User: The target is a DUF86 domain-containing protein from Cyanobacteriota: MQRDKEYILDILEAARKICNYTDGVTFKEFCANEEKQDAVIRRITIIGEATKRLSAEFRQNYPQIEWQEVAGMRDVVVHDYNRVNVRMVWDVVQQDIPQLMSVLTSLEE

The starting antibody Fv, numbered sequentially along each chain: VH: QVQLVESGPALVKPTQTLTLTCSFSGFSLSDVALGVSWIRQPPGKALEWLALINSYDEKFYSSSLKTRLTISKDTSKSQVVLTMTNMDPVDTATYYCARAERQPYKPSLIIDLWGRGTLVTVSS VL: QPVLTQPPSASGTPGQRVTISCSGSSSNIGRNGVSWYQQVPGTAPKLLIYGDKKRPSGVPDRFSGSKSATSASLAISGLQSEDEADYYCAAWDYSRSERSVFGGGTKLTVL

Modelled complex:
Amino acid sequence: MQRDKEYILDILEAARKICNYTDGVTFKEFCANEEKQDAVIRRITIIGEATKRLSAEFRQNYPQIEWQEVAGMRDVVVHDYNRVNVRMVWDVVQQDIPQLMSVLTSLEE
Amino acid sequence: QVQLVESGPALVKPTQTLTLTCSFSGFSLSDVALGVSWIRQPPGKALEWLALINSYDEKFYSSSLKTRLTISKDTSKSQVVLTMTNMDPVDTATYYCARAERQPYKPSLIIDLWGRGTLVTVSS
Amino acid sequence: QPVLTQPPSASGTPGQRVTISCSGSSSNIGRNGVSWYQQVPGTAPKLLIYGDKKRPSGVPDRFSGSKSATSASLAISGLQSEDEADYYCAAWDYSRSERSVFGGGTKLTVL
């Protein structure tokens, strides 16, 4: 319970970094930049690990958030032999990360 | 209320091009989470996915039919059009348009609402 | 040949529990949510289950879904005569090009 706030801040920090890494970047540019892809995936992994550490009580209080899916994002975007599905990474960055940040920021009130 | 309605010819001759229009209401393709898909079903047979277009104008096609299919949208008219070239009697089927919705964090597309379908017969 | 494999038929008597399997791969069911559709003869398909186990509003809780690794299952408890229909599984796939894939369908007969 006490540590849930710390995990939320970790998630928010990683999400902000993802947004910074991709600011002004087109999908074509993202596909051509393996370093940026790796950096984004590392931040997605951090989000997933912090989400797994949230208490069950905290997660139950916010059922509008798909906690299991958030925790498992890395495994969705990385396939066998650590092969990256770049389109799925991009989709997560463009649509899911901003929404997650918005919801979690509202919880800090 | 969400509705999708398919329109187009009921009868097409072999080698002709089929053009089907999906007219929908109750949602907009300006919604970044939504798309429209086409699925067909030959009489007595299984569903076969054909194509999808999303709000970003990204287009996805059946691997086996890709060279024959073109999908497009007109967001202001709430319409999606499917064109299928070189029709053959084996293409006789009910053609459905359907709404697709993106799932968060596992970006997959789920077909959640179906039109009633339109039967297209390909015959001389 | 459908990418997702279902038994072609299944049967049960009223009140029983019936399960329908769907076998896929790591590029579809293993990575992405499974959906299930019911198609009553002469009608369009209807969404029963999405995201492996979630039910849309209006779908009775006697319909349930599950997934293990690359296989999924639809369970129908308290079987009723109106459950006689064709059932399809579906998932998003990226192994050949990003696309939706359907199972071959299962005809459920209520005896």
């Amino acid at each position: 319970m006490q540590r849930d706030k710390e995990y939320i801040l970790d998630i928010l920090e990683a999400a902000r970094k993802i947004c910074n890494y991709t600011d002004g970047v087109t999908f074509k540019e993202f596909c051509a930049n393996e370093e940026k892809q790796d950096a984004v995936i590392r931040r997605i992994t951090i989000i997933g690990e912090a989400t797994k550490r949230l208490s069950a009580e905290f997660r139950q209080n916010y059922p509008q958030i798909e906690w299991q899916e958030v925790a498992g994002m890395r495994d969705v975007v990385v396939h066998d032999y650590n092969r990256v599905n770049v389109r799925m990474v991009w989709d997560v960055v463009q649509q899911d990360i901003p929404q997650l940040m918005s919801v979690l920021t509202s919880l800090e009130e | 209320q969400v509705q999708l309605v398919e329109s187009g010819p009921a009868l097409v001759k072999p080698t002709q091009t089929l053009t089907l229009t999906c007219s929908f209401s109750g949602f907009s393709l300006s919604d970044v989470a939504l798309g429209v898909s086409w699925i067909r079903q030959p009489p007595g047979k299984a569903l076969e996915w054909l194509a999808l277009i999303n709000s970003y104008d990204e287009k996805f096609y059946s691997s086996s039919l890709k060279t024959r299919l073109t999908i497009s949208k007109d967001t202001s008219k709430s319409q999606v059009v499917l064109t299928m070239t070189n029709m053959d009697p084996v293409d006789t089927a009910t053609y459905y348009c359907a709404r697709a919705e993106r799932q968060p964090y596992k970006p997959s597309l789920i077909i959640d609402l179906w039109g009633r379908g339109t039967l297209v017969t390909v015959s001389s | 040949q459908p990418v997702l494999t279902q038994p072609p038929s299944a049967s049960g008597t009223p009140g029983q529990r019936v399960t329908i399997s769907c076998s896929g791969s790591s590029s579809n069911i293993g990575r992405n949510g499974v959906s299930w559709y019911q198609q009553v003869p002469g009608t369009a398909p209807k969404l029963l289950i999405y995201g492996d186990k979630k039910r849309p509003s209006g779908v009775p809780d006697r319909f349930s879904g599950s997934k293990s690794a690359t296989s999924a299952s639809l369970a129908i408890s308290g079987l009723q005569s109106e459950d006689e229909a064709d059932y399809y599984c579906a998932a998003w796939d990226y192994s050949r090009s990003e696309r939706s894939v359907f199972g071959g369908g299962t005809k459920l007969t209520v005896l």

Model: All structures and binding changes here are computed predictions, not laboratory measurements.

User: Is the heavy Q103→E + light S95→G mutant worth synthesizing for tighter binding?

Model: Likely yes: a large gain is predicted, making it the incumbent. Neither position, in CDR-H3 and CDR-L3 respectively, holds a steady target contact before or after, so the effect is probably indirect. The antibody repositions, bringing heavy Y56 against target F27, R87 and W90, while losses include heavy E58's salt bridge to target R87.

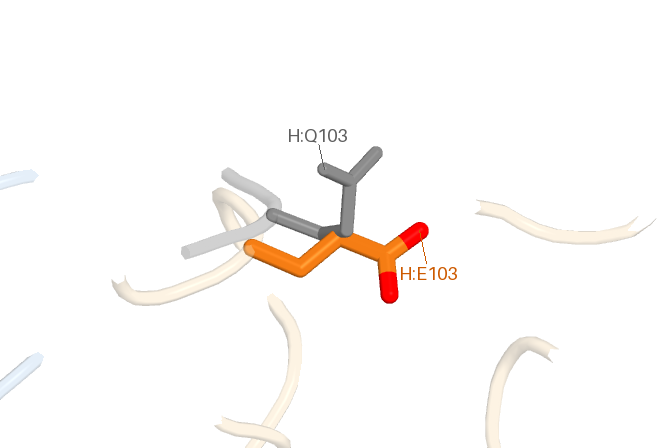
Heavy Q103→E has no target residue near enough to draw; close-ups show old side chains in gray, new ones in orange and target residues in blue. Throughout, dashed lines are the polar contacts of just the one model drawn; the text follows the consensus of the predictions, so the two can differ.

User: If the incumbent carried heavy G35→R + light G33→S, would binding get stronger?

Model: Yes, it is predicted to strengthen, and both substitutions are kept. In CDR-H1, glycine makes no steady contact, whereas arginine reaches the carboxylate of target D91. That salt bridge plausibly helps, although heavy R102 gives up its own to D91. Heavy P104 also picks up target Q99. Light 33 stays off the target, and its share is unknown.

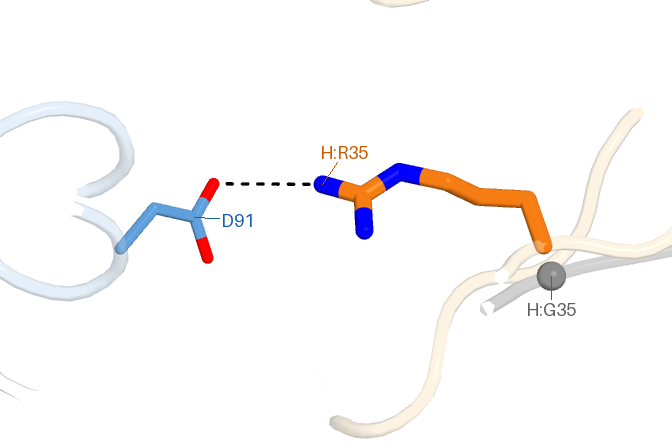
Heavy G35→R with target D91.

User: Suppose someone swapped in heavy Y56→D + light Y94→Q. Would that be an upgrade?

Model: No, a large predicted downgrade, so the incumbent stays. Heavy Y56, in CDR-H2, lies against target F27 and W90 and hydrogen-bonds to D91; aspartate trades all that for a salt bridge to R87. Light Y94, in CDR-L3, engages target R87, M88 and D91, while glutamine only grazes H79 and N85. A new charge pair apparently cannot repay the loss of two aromatic rings.

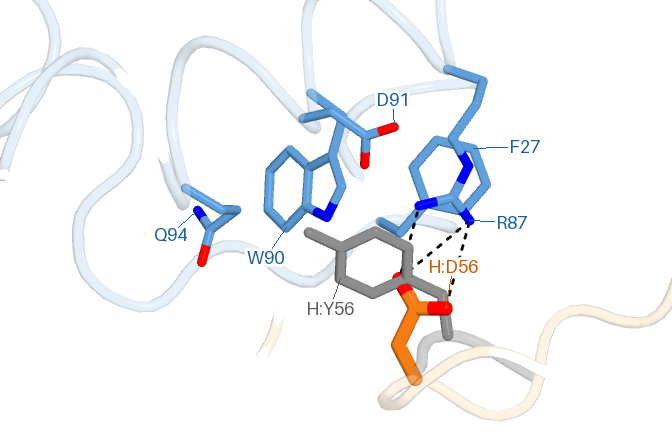
Heavy Y56→D with target F27, R87, W90, D91 and Q94.

User: Rate heavy E58→L + heavy P107→S: helps, hurts, or neutral?

Model: Hurts badly in the prediction, and is dropped. In the incumbent, heavy E58 rests against target F27 and R87, and heavy P107, in CDR-H3, against V76. Leucine removes a negative charge beside an arginine, and serine puts a flexible, polar residue by a hydrophobic one. Either could matter, but the mutant has no reliable pose to examine.

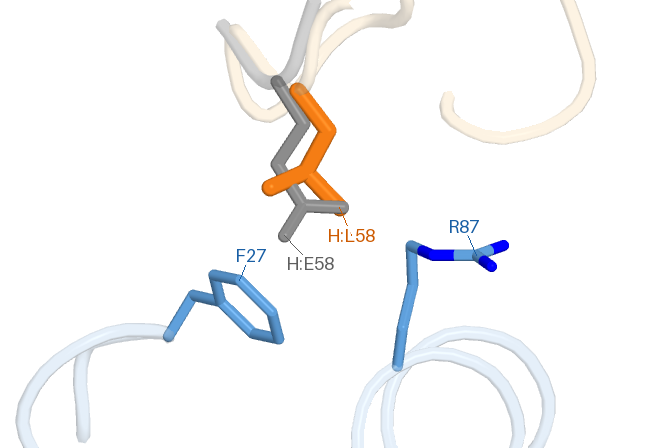
Heavy E58→L, overlaid on the earlier pose, with target F27 and R87.

User: Would heavy P104→H + heavy Y105→W be worth making?

Model: No, it is predicted to bind far worse. Heavy P104 touches target Q99, and heavy Y105 nestles among target E66, E69, V70, M73, D96 and L100, with a backbone hydrogen bond to D96. No trustworthy complex emerges for the mutant. Tryptophan may be too bulky for that site, or losing proline may loosen CDR-H3.

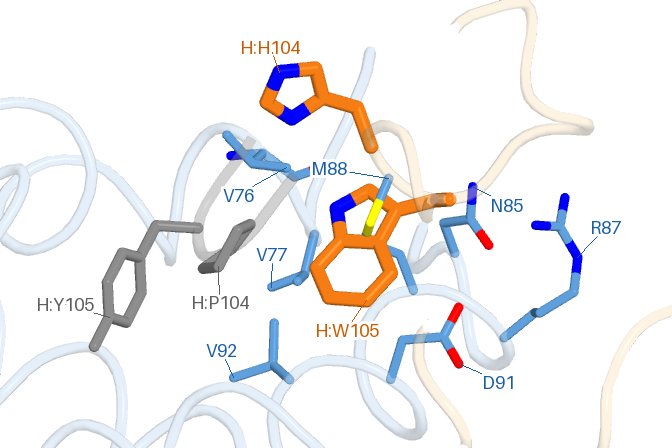
Heavy P104→H + Y105→W, overlaid on the earlier pose, with target V76, V77, N85, R87, M88, D91 and V92.

User: With heavy E101→L + light S100→W, would the antibody bind more tightly?

Model: Yes, tighter binding is predicted, and this becomes the incumbent. These CDR-H3 and CDR-L3 positions have no steady target contact in either form, and light K54 even loses its salt bridge to target E66. The contacts don't explain the gain.

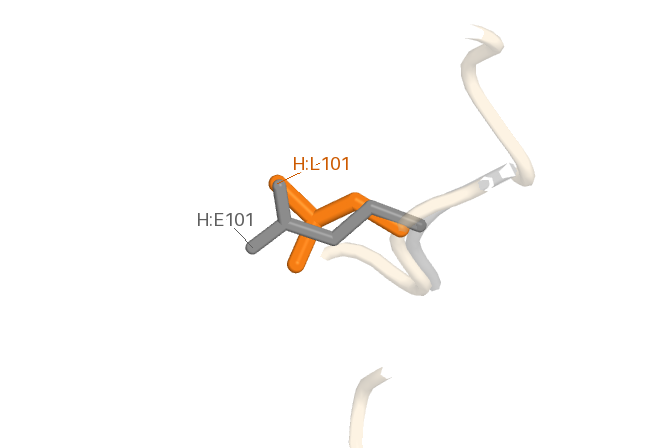
Heavy E101→L, with no target residue close enough to show.

User: Would swapping in heavy R102→L + heavy P107→L be an upgrade?

Model: Yes, a predicted upgrade, and both carry forward. At heavy 102, leucine gives up arginine's salt bridges to target D91 and D96, but keeps contact with D91 and a backbone hydrogen bond to Q95. At heavy 107, leucine retains proline's contacts with target V76 and M88 and adds D91. Heavy E58 loses a salt bridge to target R87, which had re-formed. Better nonpolar fit may outweigh the lost charge pairs, though neither leucine can be credited alone.

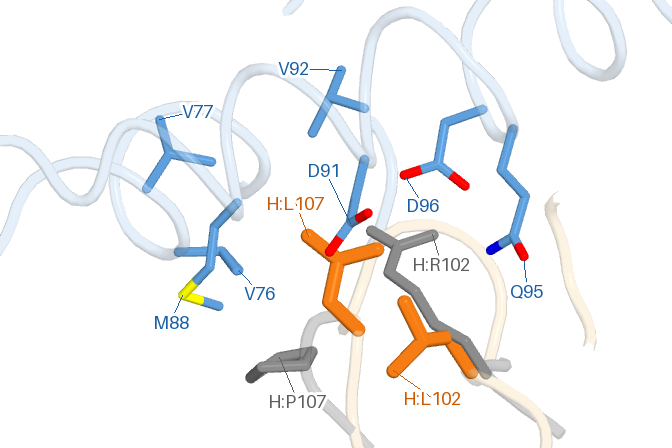
Heavy R102→L + P107→L with target V76, V77, M88, D91, V92, Q95 and D96.

User: How does heavy Y105→H + light Y94→H rate?

Model: It hurts, by a wide predicted margin, so both tyrosines stay. Heavy Y105 fills the site around target V70 and M73, and light Y94 leans on M88. Histidine is smaller and more polar, so it may cover these hydrophobic side chains poorly, though the mutant's placement is too uncertain to check.

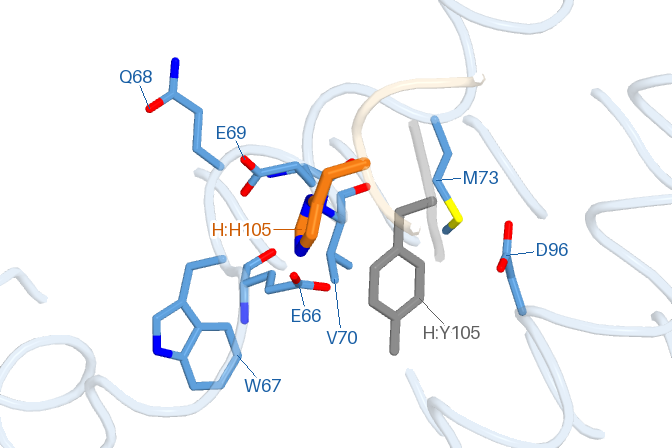
Heavy Y105→H, overlaid on the earlier pose, with target E66, W67, Q68, E69, V70, M73 and D96.

User: Is heavy Y56→N + light Y94→I worth synthesizing?

Model: No, much weaker binding is expected. Asparagine keeps none of heavy Y56's contacts with target F27, R87, W90 and D91. Isoleucine at light 94 leaves target M88 and only brushes N85, so hydrophobicity alone may not suffice there. Heavy E58 regains its salt bridge to target R87, without rescuing the mutant.

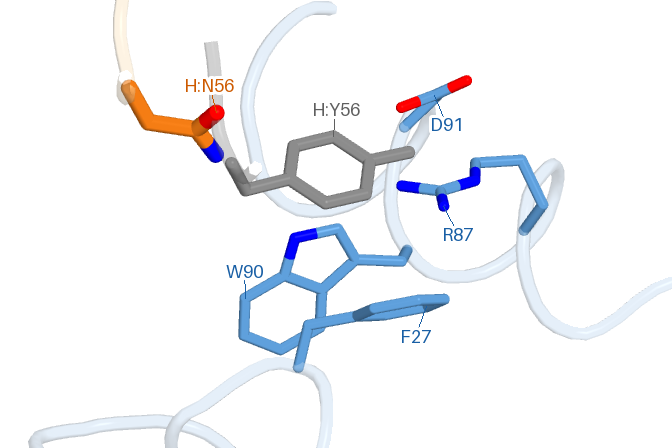
Heavy Y56→N with target F27, R87, W90 and D91.

User: If the incumbent carried heavy E58→Q + light E98→N, would binding strengthen?

Model: No, it is predicted to weaken sharply. Heavy E58 touches target F27, and light E98, in CDR-L3, forms a salt bridge with R87. The amides remove two negative charges near that arginine. That is a plausible cause, but no dependable pose supports it.

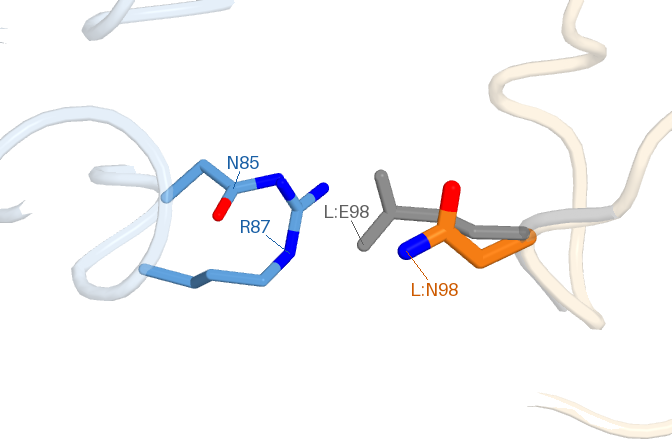
Light E98→N, overlaid on the earlier pose, with target N85 and R87.

User: Suppose heavy Y56→V + light K54→H went in. An upgrade?

Model: No, a steep predicted downgrade, with no convincing bound arrangement. Light K54, in CDR-L2, only skims target E66, so suspicion falls more on heavy 56. Valine lacks both the ring that meets target F27 and W90 and a hydroxyl to offer D91.

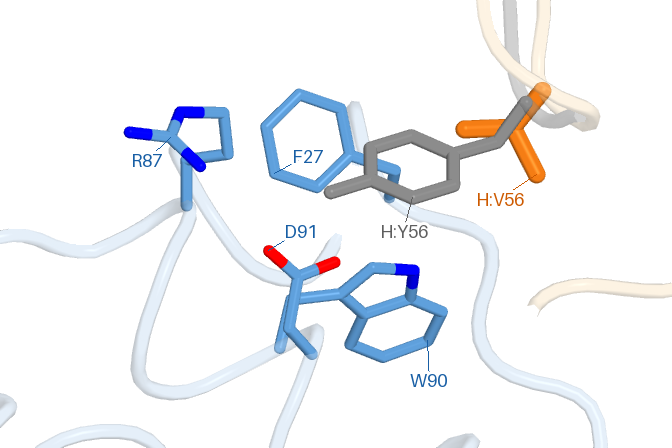
Heavy Y56→V, overlaid on the earlier pose, with target F27, R87, W90 and D91.

User: Rate heavy L102→V + heavy K106→R: helps, hurts, or neutral?

Model: Hurts greatly, according to the prediction. Valine loses heavy L102's contact with target D91 and its backbone hydrogen bond to Q95, which it now scarcely reaches. Arginine only grazes target E69, where lysine sits snugly. The pose moves, and light R31 loses its hydrogen bond to target H79. CDR-H3 seems sensitive to shape even when side-chain chemistry is conserved.

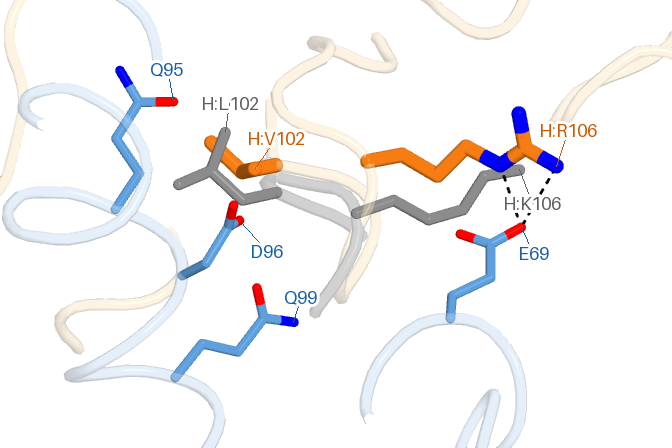
Heavy L102→V + K106→R, with the old binder overlaid on the new pose, beside target E69, Q95, D96 and Q99.

User: Is heavy V32→D + heavy P104→V worth making for tighter binding?

Model: No, it is expected to bind far worse. Heavy V32, in CDR-H1, sits against target Q94 and Q95, and heavy P104 against Q99. Aspartate brings charge toward an already acidic helix, and valine lacks proline's backbone constraint. Both explanations are tentative, since the mutant cannot be placed reliably.

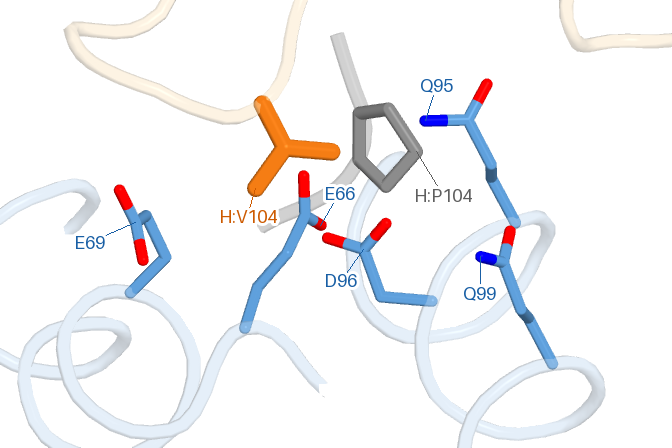
Heavy P104→V, overlaid on the earlier pose, with target E66, E69, Q95, D96 and Q99.

User: Would heavy Y56→T + heavy P104→R make binding stronger?

Model: No, a large weakening is predicted, and the incumbent stands. Arginine at heavy 104 keeps the contact with target Q99 and adds a salt bridge to E66, and heavy E58 pairs with target R87 again. But threonine holds none of heavy Y56's contacts. The added salt bridges seem unable to offset losing the tyrosine, the proline, or both.

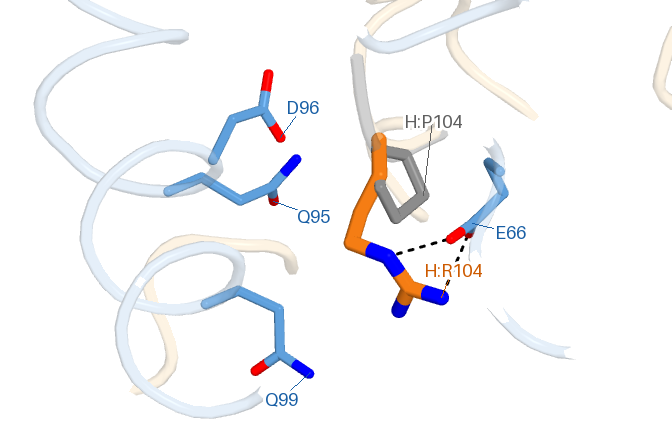
Heavy P104→R with target E66, Q95, D96 and Q99.

User: Which design is best overall, and what does this target want?

Model: The best carries heavy G35→R + E101→L + R102→L + Q103→E + P107→L and light G33→S + S95→G + S100→W. It is predicted to bind far better than the start, with a confidently modelled interface.

Its sequence is: VH: QVQLVESGPALVKPTQTLTLTCSFSGFSLSDVALRVSWIRQPPGKALEWLALINSYDEKFYSSSLKTRLTISKDTSKSQVVLTMTNMDPVDTATYYCARALLEPYKLSLIIDLWGRGTLVTVSS VL: QPVLTQPPSASGTPGQRVTISCSGSSSNIGRNSVSWYQQVPGTAPKLLIYGDKKRPSGVPDRFSGSKSATSASLAISGLQSEDEADYYCAAWDYGRSERWVFGGGTKLTVL

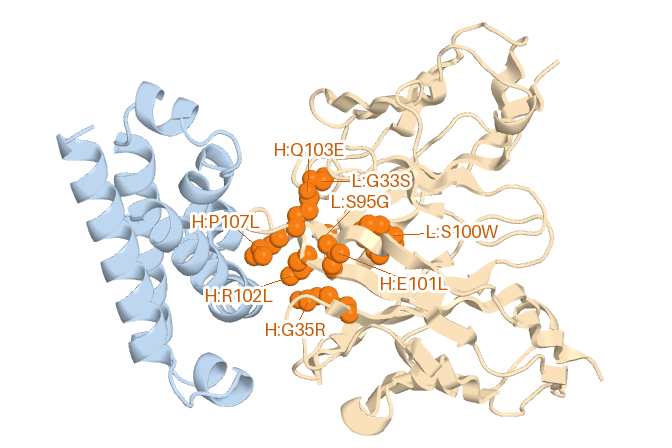
The whole final complex, with the target pale blue, the binder pale orange and side chains that differ from the start as orange spheres.

The predictions favor tyrosines at three places on a mostly helical surface: heavy 56 against target F27, R87, W90 and D91; heavy 105 among target E66, E69, V70, M73 and D96; and light 94 on target M88. Around them, they favor arginine at heavy 35 for target D91, glutamate at light 98 for target R87, and leucines at heavy 102 and 107 along target V76, M88, D91 and Q95. Heavy V32, E58, P104 and K106 are best retained, as are the gains at positions without steady contacts.

They disfavor shrinking those tyrosines, enlarging heavy 105, removing the acids near target R87, and giving up a well-seated ring for a salt bridge. Every substitution comes paired with another, so these preferences are inferences, best supported at heavy 56, where each replacement accompanies a large predicted loss.